# Reading a nanobody interface with a DUF3764 protein

The target is a bacterial DUF3764 domain-containing protein, possibly one domain of a longer chain. Its binding site is largely helical, with neighboring loops and a strand, and mixes acidic and hydrophobic side chains.

Target sequence: MAKFALIKFKINNDFHDWEQVFYSHQPLARQAGILELFHAKQADDPSSVAVLMTASSFDVFDDFMKNAAEEIASSGHILESTEVTMYEN

Starting nanobody: EVQLVESGGGLVQPGRSLTLSCAASGFTVSGNLLGWYRQAPGKQRELVAAILNGVKNYADSVKGRFTISRDNAKNSIYLQMNSLRPEDTALYYCARIDLLKRFNLKRYWGQGTQVTVSS

A model of the two together, with the target as the first chain:
């Protein structure tokens, strides 16, 4: 059924600059079968970002993150700060 | 076998510079996520800088003062530390950071090199 990844991380740039790059990567994510459900900065810490994504399997998330790691890092997303929690319904 | 060997630490006065080196073996630095961490006494190990090919990231506390770089021919990464402050005193570690399933990060650490900034 549906799988979800809650992805929390730090960014090294302004949230809106990160967001523009994030938007630019969404067509590739959709082609890989990943749909964004929301993204937001933490209210009292705008360098902390959360994204909720859905896909048909956890392997889809794993493959996308591995294959797109450099592009994700180029957005300002600090890869080593990333925490992922997986959900399913 | 993955190995990382740090060098270049020492005792320096505030405002001075140091260059840390990290020689890698058992893998190539190109295409791998690598970073410099530091651990001050009584504190948790914290990221200082990271590099993935041409993409670099820095902790806020070191932006504008520290520069991470990579030399593929020497299979090494470097940390140029300028305008050093007493709060930069720490044991500095080089790390390879592997992105595993579920975005779990596994780090391979070197033994560290001590940097002491003191008048």
């Amino acid at each position: 059924m549906a799988k979800f990844a809650l992805i929390k991380f730090k960014i090294n740039n302004d949230f809106h600059d990160w967001e523009q790059v994030f938007y630019s990567h969404q067509p590739l994510a959709r082609q890989a079968g990943i749909l964004e459900l929301f993204h937001a900065k933490q209210a009292d810490d705008p360098s902390s970002v959360a994204v909720l994504m859905t896909a048909s399997s956890f392997d889809v998330f794993d493959d996308f993150m591995k294959n797109a790691a450099e592009e994700i890092a180029s957005s300002g997303h600090i890869l080593e700060s990333t925490e992922v929690t997986m959900y399913e319904n | 076998e993955v190995q990382l060997v740090e060098s270049g630490g020492g005792l320096v006065q505030p405002g001075r510079s140091l260059t840390l080196s990290c020689a890698a073996s058992g893998f190539t630095v190109s295409g791998n996520l690598l970073g410099w961490y530091r651990q001050a006494p009584g504190k948790q190990r914290e990221l200082v800088a990271a590099i993935l090919n041409g993409v670099k990231n820095y902790a806020d506390s070191v932006k504008g003062r520290f520069t991470i770089s990579r030399d593929n021919a020497k299979n090494s990464i470097y940390l140029q530390m300028n305008s050093l402050r007493p709060e930069d005193t720490a044991l500095y570690y080089c790390a390879r950071i592997d992105l595993l399933k579920r975005f779990n990060l596994k780090r391979y650490w070197g033994q560290g090199t001590q940097v002491t900034v003191s008048s």

Numbering is sequential along each chain and follows no antibody scheme. Initially, the binder's CDR2 loop meets target residues including Glu70, Ala73 and Ile78, while CDR3 reaches Asp62, Met65, Leu79 and Glu80. All structures and binding effects here are computed, not measured. Each variant makes one swap in the working design, the best sequence so far.

## 1. K101P

K101P in CDR3 gives higher predicted affinity and enters the working design. Proline rests against target Asp62 just as lysine did, so contacts do not explain the gain. Its ring restricts the backbone and may hold the loop in a suitable shape.

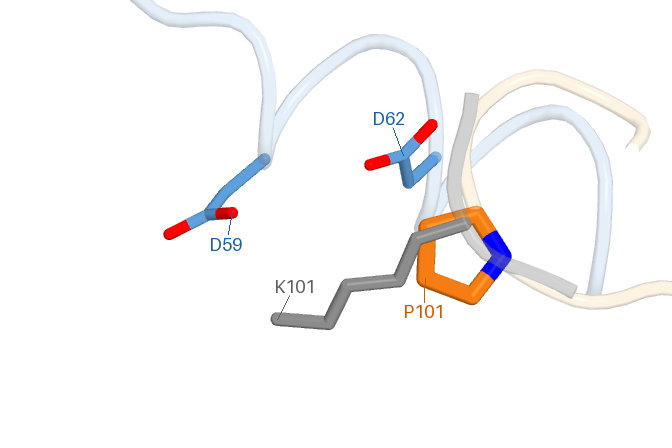
K101P, with the old side chain gray, the new one orange, and target Asp59 and Asp62 blue. These views use one predicted model apiece and draw its polar contacts as dashes; the text follows the consensus of the predictions, so the two can differ.

## 2. K56P

Predicted affinity is far lower with K56P in CDR2, so lysine stays. It only grazes target Asn12, yet the proline variant cannot be placed reliably on the target. Proline lacks a backbone NH and may distort this segment.

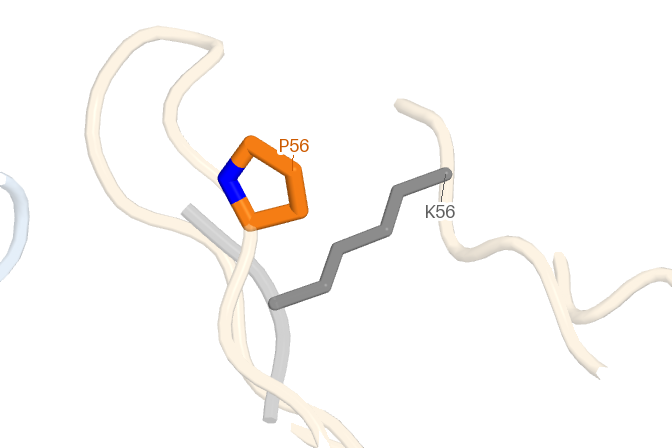
K56P, with no target residue near enough to draw.

## 3. N57Q

With N57Q in CDR2, predicted affinity is far higher, and the swap is kept. Glutamine preserves asparagine's contact with target Ile78 and adds hydrogen bonds to the backbone of Ala73, His77 and Leu79. Its extra methylene probably brings the amide within reach. Among other shifts, binder Tyr37 gains a hydrogen bond to target Glu80.

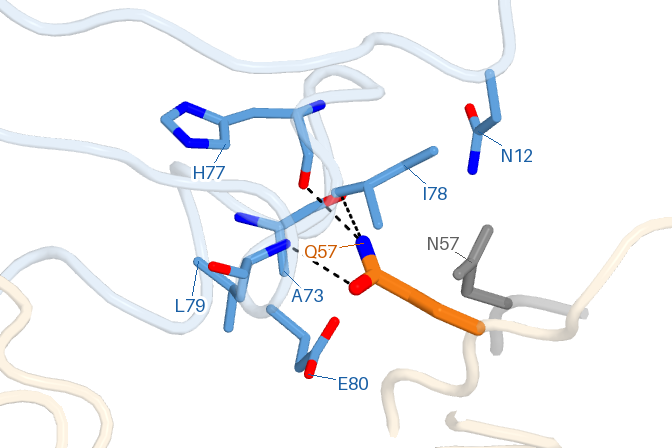
N57Q among target residues including Ala73, His77, Ile78 and Leu79.

## 4. I97R

I97R in CDR3 lowers predicted affinity and is dropped. Isoleucine scarcely reaches target Glu80, whereas arginine forms a salt bridge with it and hydrogen bonds to the backbone of Glu80 and Thr82. However, binder Val55 and Gln57 lose their hold on target Ala73, and binder Arg102 leaves target Met86. These losses may outweigh the new bonds.

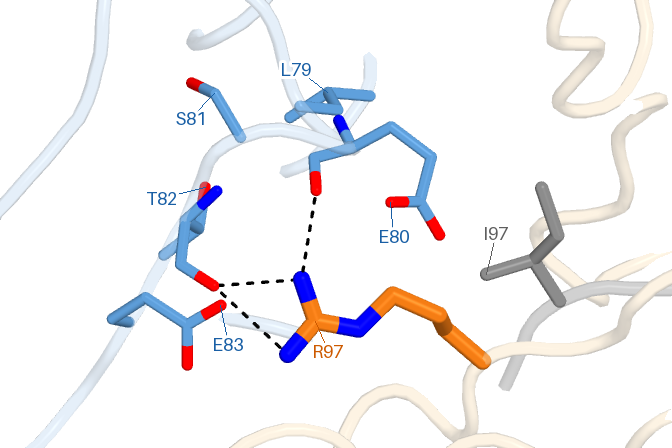
I97R beside the target stretch from Leu79 to Glu83.

## 5. L33Y

Predicted affinity is essentially unchanged by L33Y in CDR1, and leucine remains. Tyrosine keeps the contact with target Leu79, lies against Glu80 and hydrogen bonds to its backbone. Meanwhile, binder Gln57 loses its bonds to target Ala73 and Leu79, so gains and losses appear to cancel.

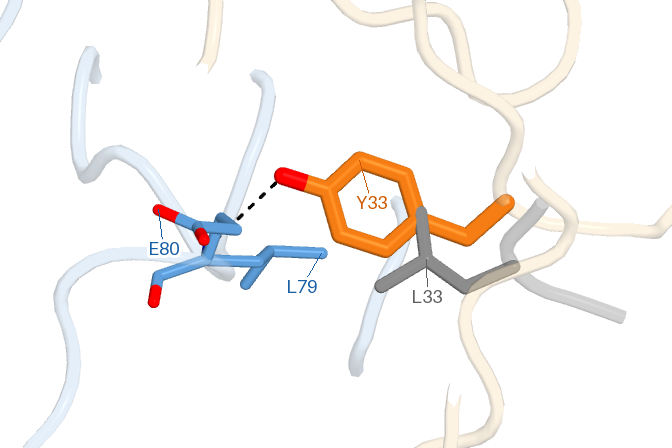
L33Y with target Leu79 and Glu80.

## 6. P101E

The CDR3 swap P101E has lower predicted affinity and is set aside. Proline now only brushes target Asp62, and glutamate puts a like charge near it. Binder Leu100 also loses contact with target Asp62 and Lys66. Repulsion and a looser loop could both contribute.

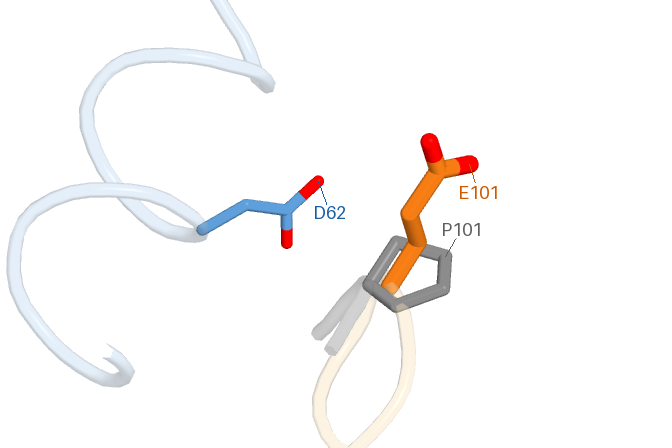
P101E next to target Asp62.

## 7. P101K

Restoring lysine with P101K lowers predicted affinity, so proline stays. Lysine makes fuller contact with target Asp62, but binder Leu100 again parts from target Asp62 and Lys66. Since either charge does worse than proline, loop shape is a likelier explanation than electrostatics alone.

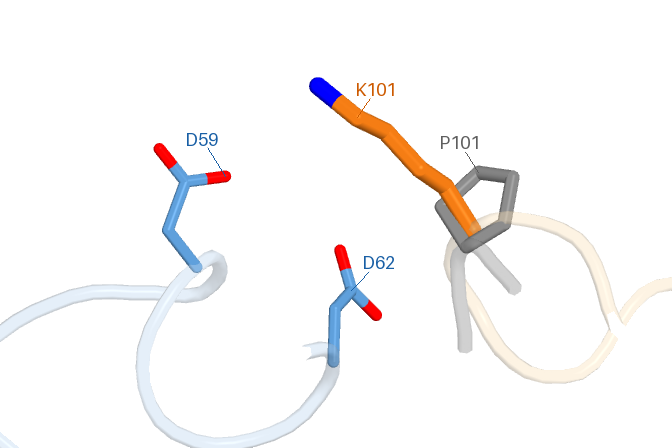
P101K with target Asp59 and Asp62.

## 8. R102G

Predicted affinity is lower for R102G in CDR3, and arginine is retained. Its long side chain lies against target Phe58 and Met86 and forms a salt bridge with Asp62. Glycine keeps only the hydrogen bond from its own backbone to target Asp62. Lost packing, lost charge pairing and added flexibility are all plausible costs.

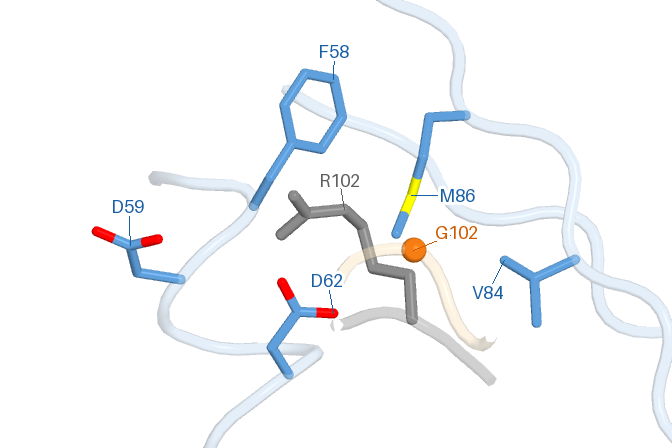
R102G facing target residues including Phe58, Asp62 and Met86.

## 9. L99I

L99I in CDR3 yields higher predicted affinity and joins the working design. Leucine lightly touches target Ala69 and Leu79, and isoleucine is just as marginal against Lys66 and Ala69. Contacts elsewhere are both gained and lost, giving no clear explanation. Branching closer to the backbone may steady the loop.

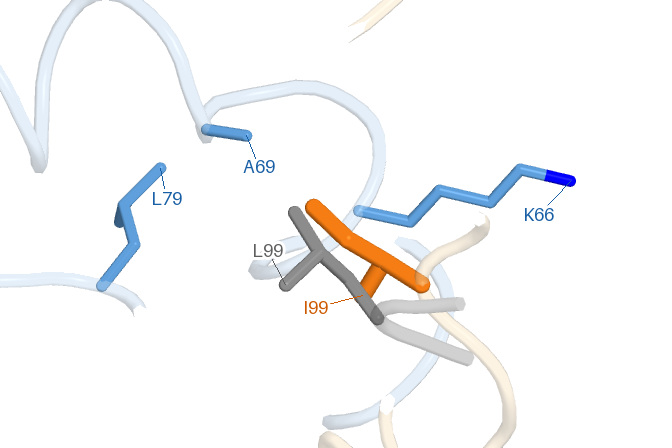
L99I near target Lys66, Ala69 and Leu79.

## 10. Q57F

With Q57F in CDR2, predicted affinity is lower, so glutamine stays. Phenylalanine leans on target Ile78, but its ring cannot replace the amide's hydrogen bonds to the backbone of Ala73, His77 and Leu79. Binder Leu33 also loses target Leu79. Hydrophobic contact seems a poor substitute here.

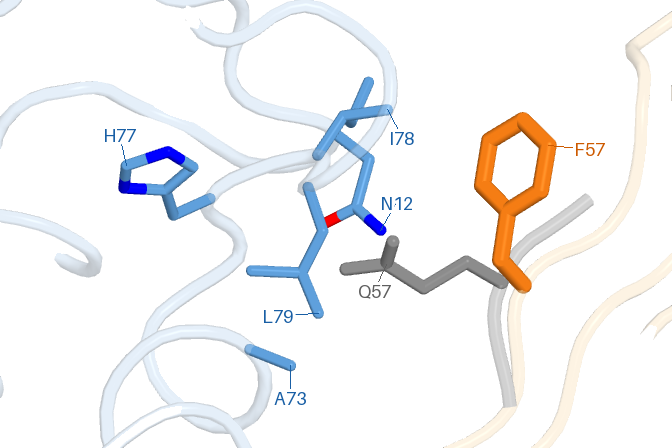
Q57F with target Asn12, Ala73, His77, Ile78 and Leu79.

## 11. P101R

Far lower predicted affinity rules out P101R in CDR3. Proline sits against target Asp62 in the current working design, while arginine finds no stable partner despite its complementary charge. The loop presumably gives up rigidity for little return.

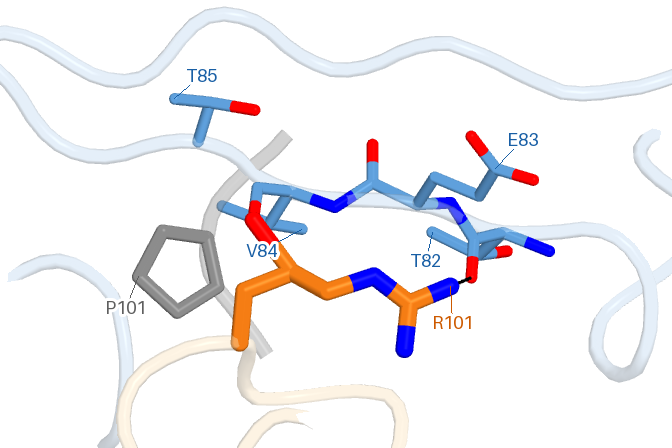
P101R, with the old binder overlaid on the new pose, near target Thr82, Glu83, Val84 and Thr85.

## 12. Q57L

Q57L in CDR2 makes predicted affinity far lower and is discarded. Leucine touches target Ala73 but makes none of glutamine's hydrogen bonds, and binder Leu33 again loses target Leu79. Because leucine and glutamine are similar in size, the result points to the polar amide as the important feature.

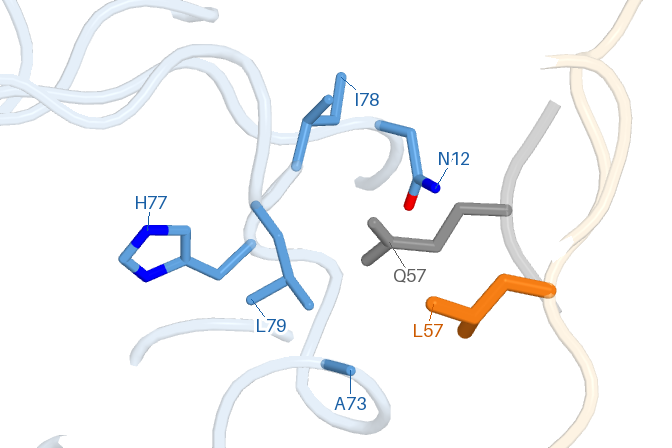
Q57L beside target Asn12, Ala73, His77, Ile78 and Leu79.

## 13. I99E

For I99E in CDR3, predicted affinity is far lower, and isoleucine remains. Where isoleucine hardly meets the target, glutamate presses against target Met65 and Lys66 and hydrogen bonds to the Lys66 backbone. These added contacts do not explain the drop. One possibility is the cost of stripping water from a carboxylate.

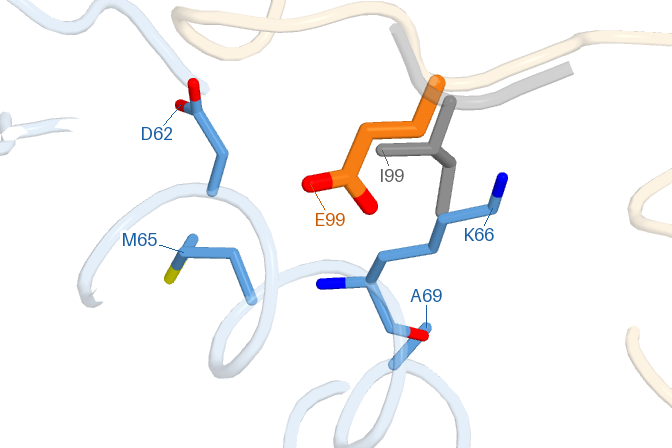
I99E with target Asp62, Met65, Lys66 and Ala69.

## 14. P101H

The CDR3 variant P101H has far lower predicted affinity and is not kept. Histidine only skims target Asp62, against which proline rests. So small a contact change hardly accounts for the loss, which again suggests that proline acts through the backbone.

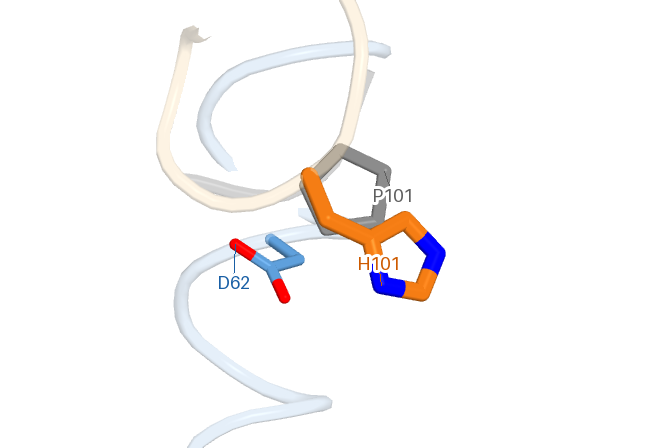
P101H near target Asp62.

## 15. L105P

Predicted affinity is far lower after L105P in CDR3, so leucine stays. Its contact with target Glu80 disappears, and proline makes no lasting replacement. The binder shifts, pulling its Leu52 and Asn53 off target Glu70. A backbone constraint in one loop can apparently disturb another loop's contacts.

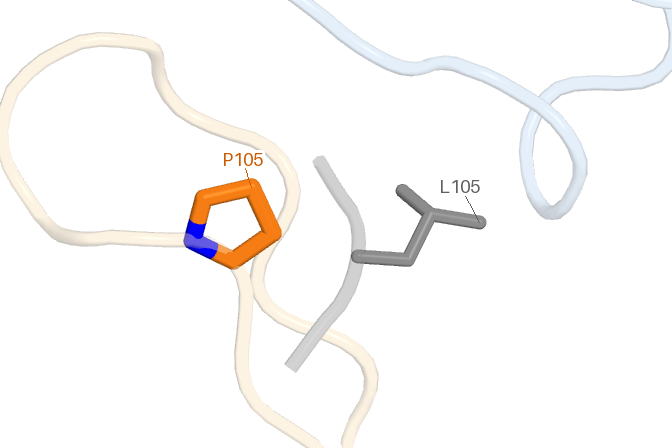
L105P, with the old binder overlaid on the new pose and no target residue close enough to draw.

## 16. L33D

L33D in CDR1 is rejected, with far lower predicted affinity. Leucine makes a hydrophobic contact with target Leu79, whereas the aspartate variant has no dependable modelled position. A short, charged side chain is probably ill suited to this nonpolar partner.

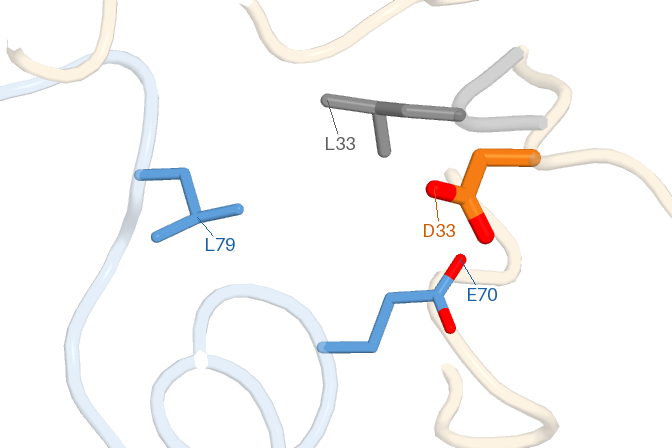
L33D with target Glu70 and Leu79.

## 17. V55Y

The CDR2 swap V55Y gives lower predicted affinity, and valine is retained. Valine fits against the small target residues Ala73 and Ser74. Tyrosine keeps target Ser74 but trades Ala73 for Glu70, suggesting that its ring is too large to sit in the same place.

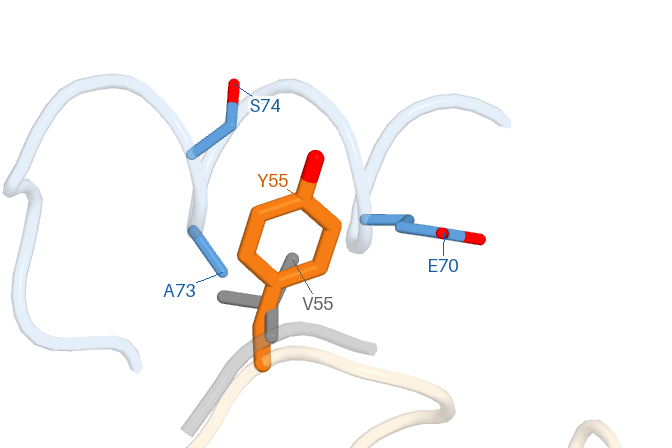
V55Y against target Glu70, Ala73 and Ser74.

## 18. G54R

G54R in CDR2 leaves predicted affinity about the same and is not carried forward. Arginine, like glycine, makes only glancing contact with target Glu70, so its charge seems to go unused. A salt bridge appears between binder Arg102 and target Asp62 without evident net benefit.

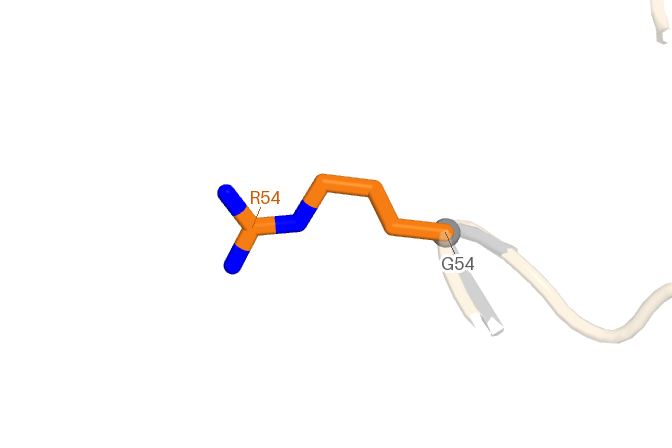
G54R, with no target residue within drawing range.

## 19. V55W

With V55W in CDR2, predicted affinity is far lower, and valine stays. Tryptophan still touches target Ala73 and Ser74, but binder Gln57 loses its bonds to target Ala73 and His77, and binder Leu33 leaves target Leu79. The bulky indole probably pushes neighboring contacts out of alignment.

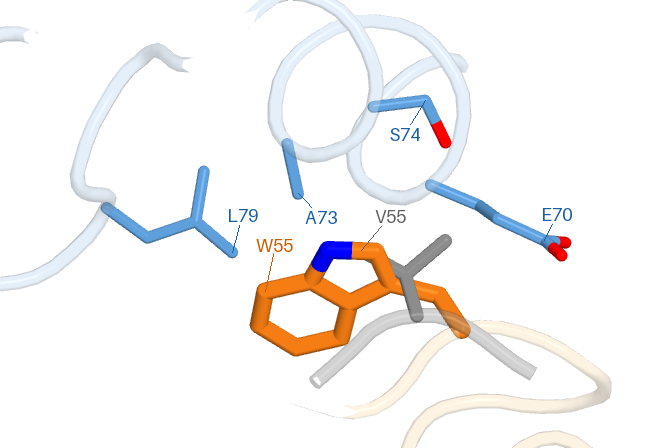
V55W with target Glu70, Ala73, Ser74 and Leu79.

## What this target wants from a binder

The best design is N57Q/L99I/K101P, with far higher predicted affinity than the start.

Final sequence: EVQLVESGGGLVQPGRSLTLSCAASGFTVSGNLLGWYRQAPGKQRELVAAILNGVKQYADSVKGRFTISRDNAKNSIYLQMNSLRPEDTALYYCARIDILPRFNLKRYWGQGTQVTVSS

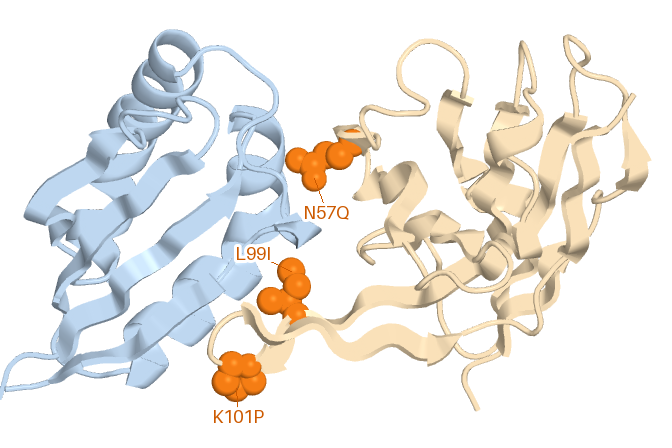
The final complex, with the target pale blue, the binder pale orange and side chains that differ from the start as orange spheres.

In CDR2, the predictions favor glutamine at 57, whose amide reaches the target backbone at Ala73, His77 and Leu79, and compact valine at 55 against target Ala73 and Ser74. Binder position 33 suits a side chain that can pack with target Leu79, such as leucine or tyrosine.

In CDR3, they favor isoleucine at 99 and proline at 101, probably for loop shape, along with arginine at 102 beside target Asp62 and Met86, and leucine at 105 against target Glu80.

Other modelled contacts are untested by swaps. Binder Phe103 covers target Met65, Leu79 and Thr82, binder Leu52 and Asn53 meet target Glu70, and binder Tyr37, Leu47 and Arg107 surround target Glu80.

On the binder, the predictions argue against large aromatics at 55, hydrophobic replacements at 57, acids at 33 or 99, arginine at 97, glycine at 102, proline at 56 or 105, and giving up proline at 101. They also disfavor buying new contacts at the expense of the hydrogen bonds made by binder Gln57.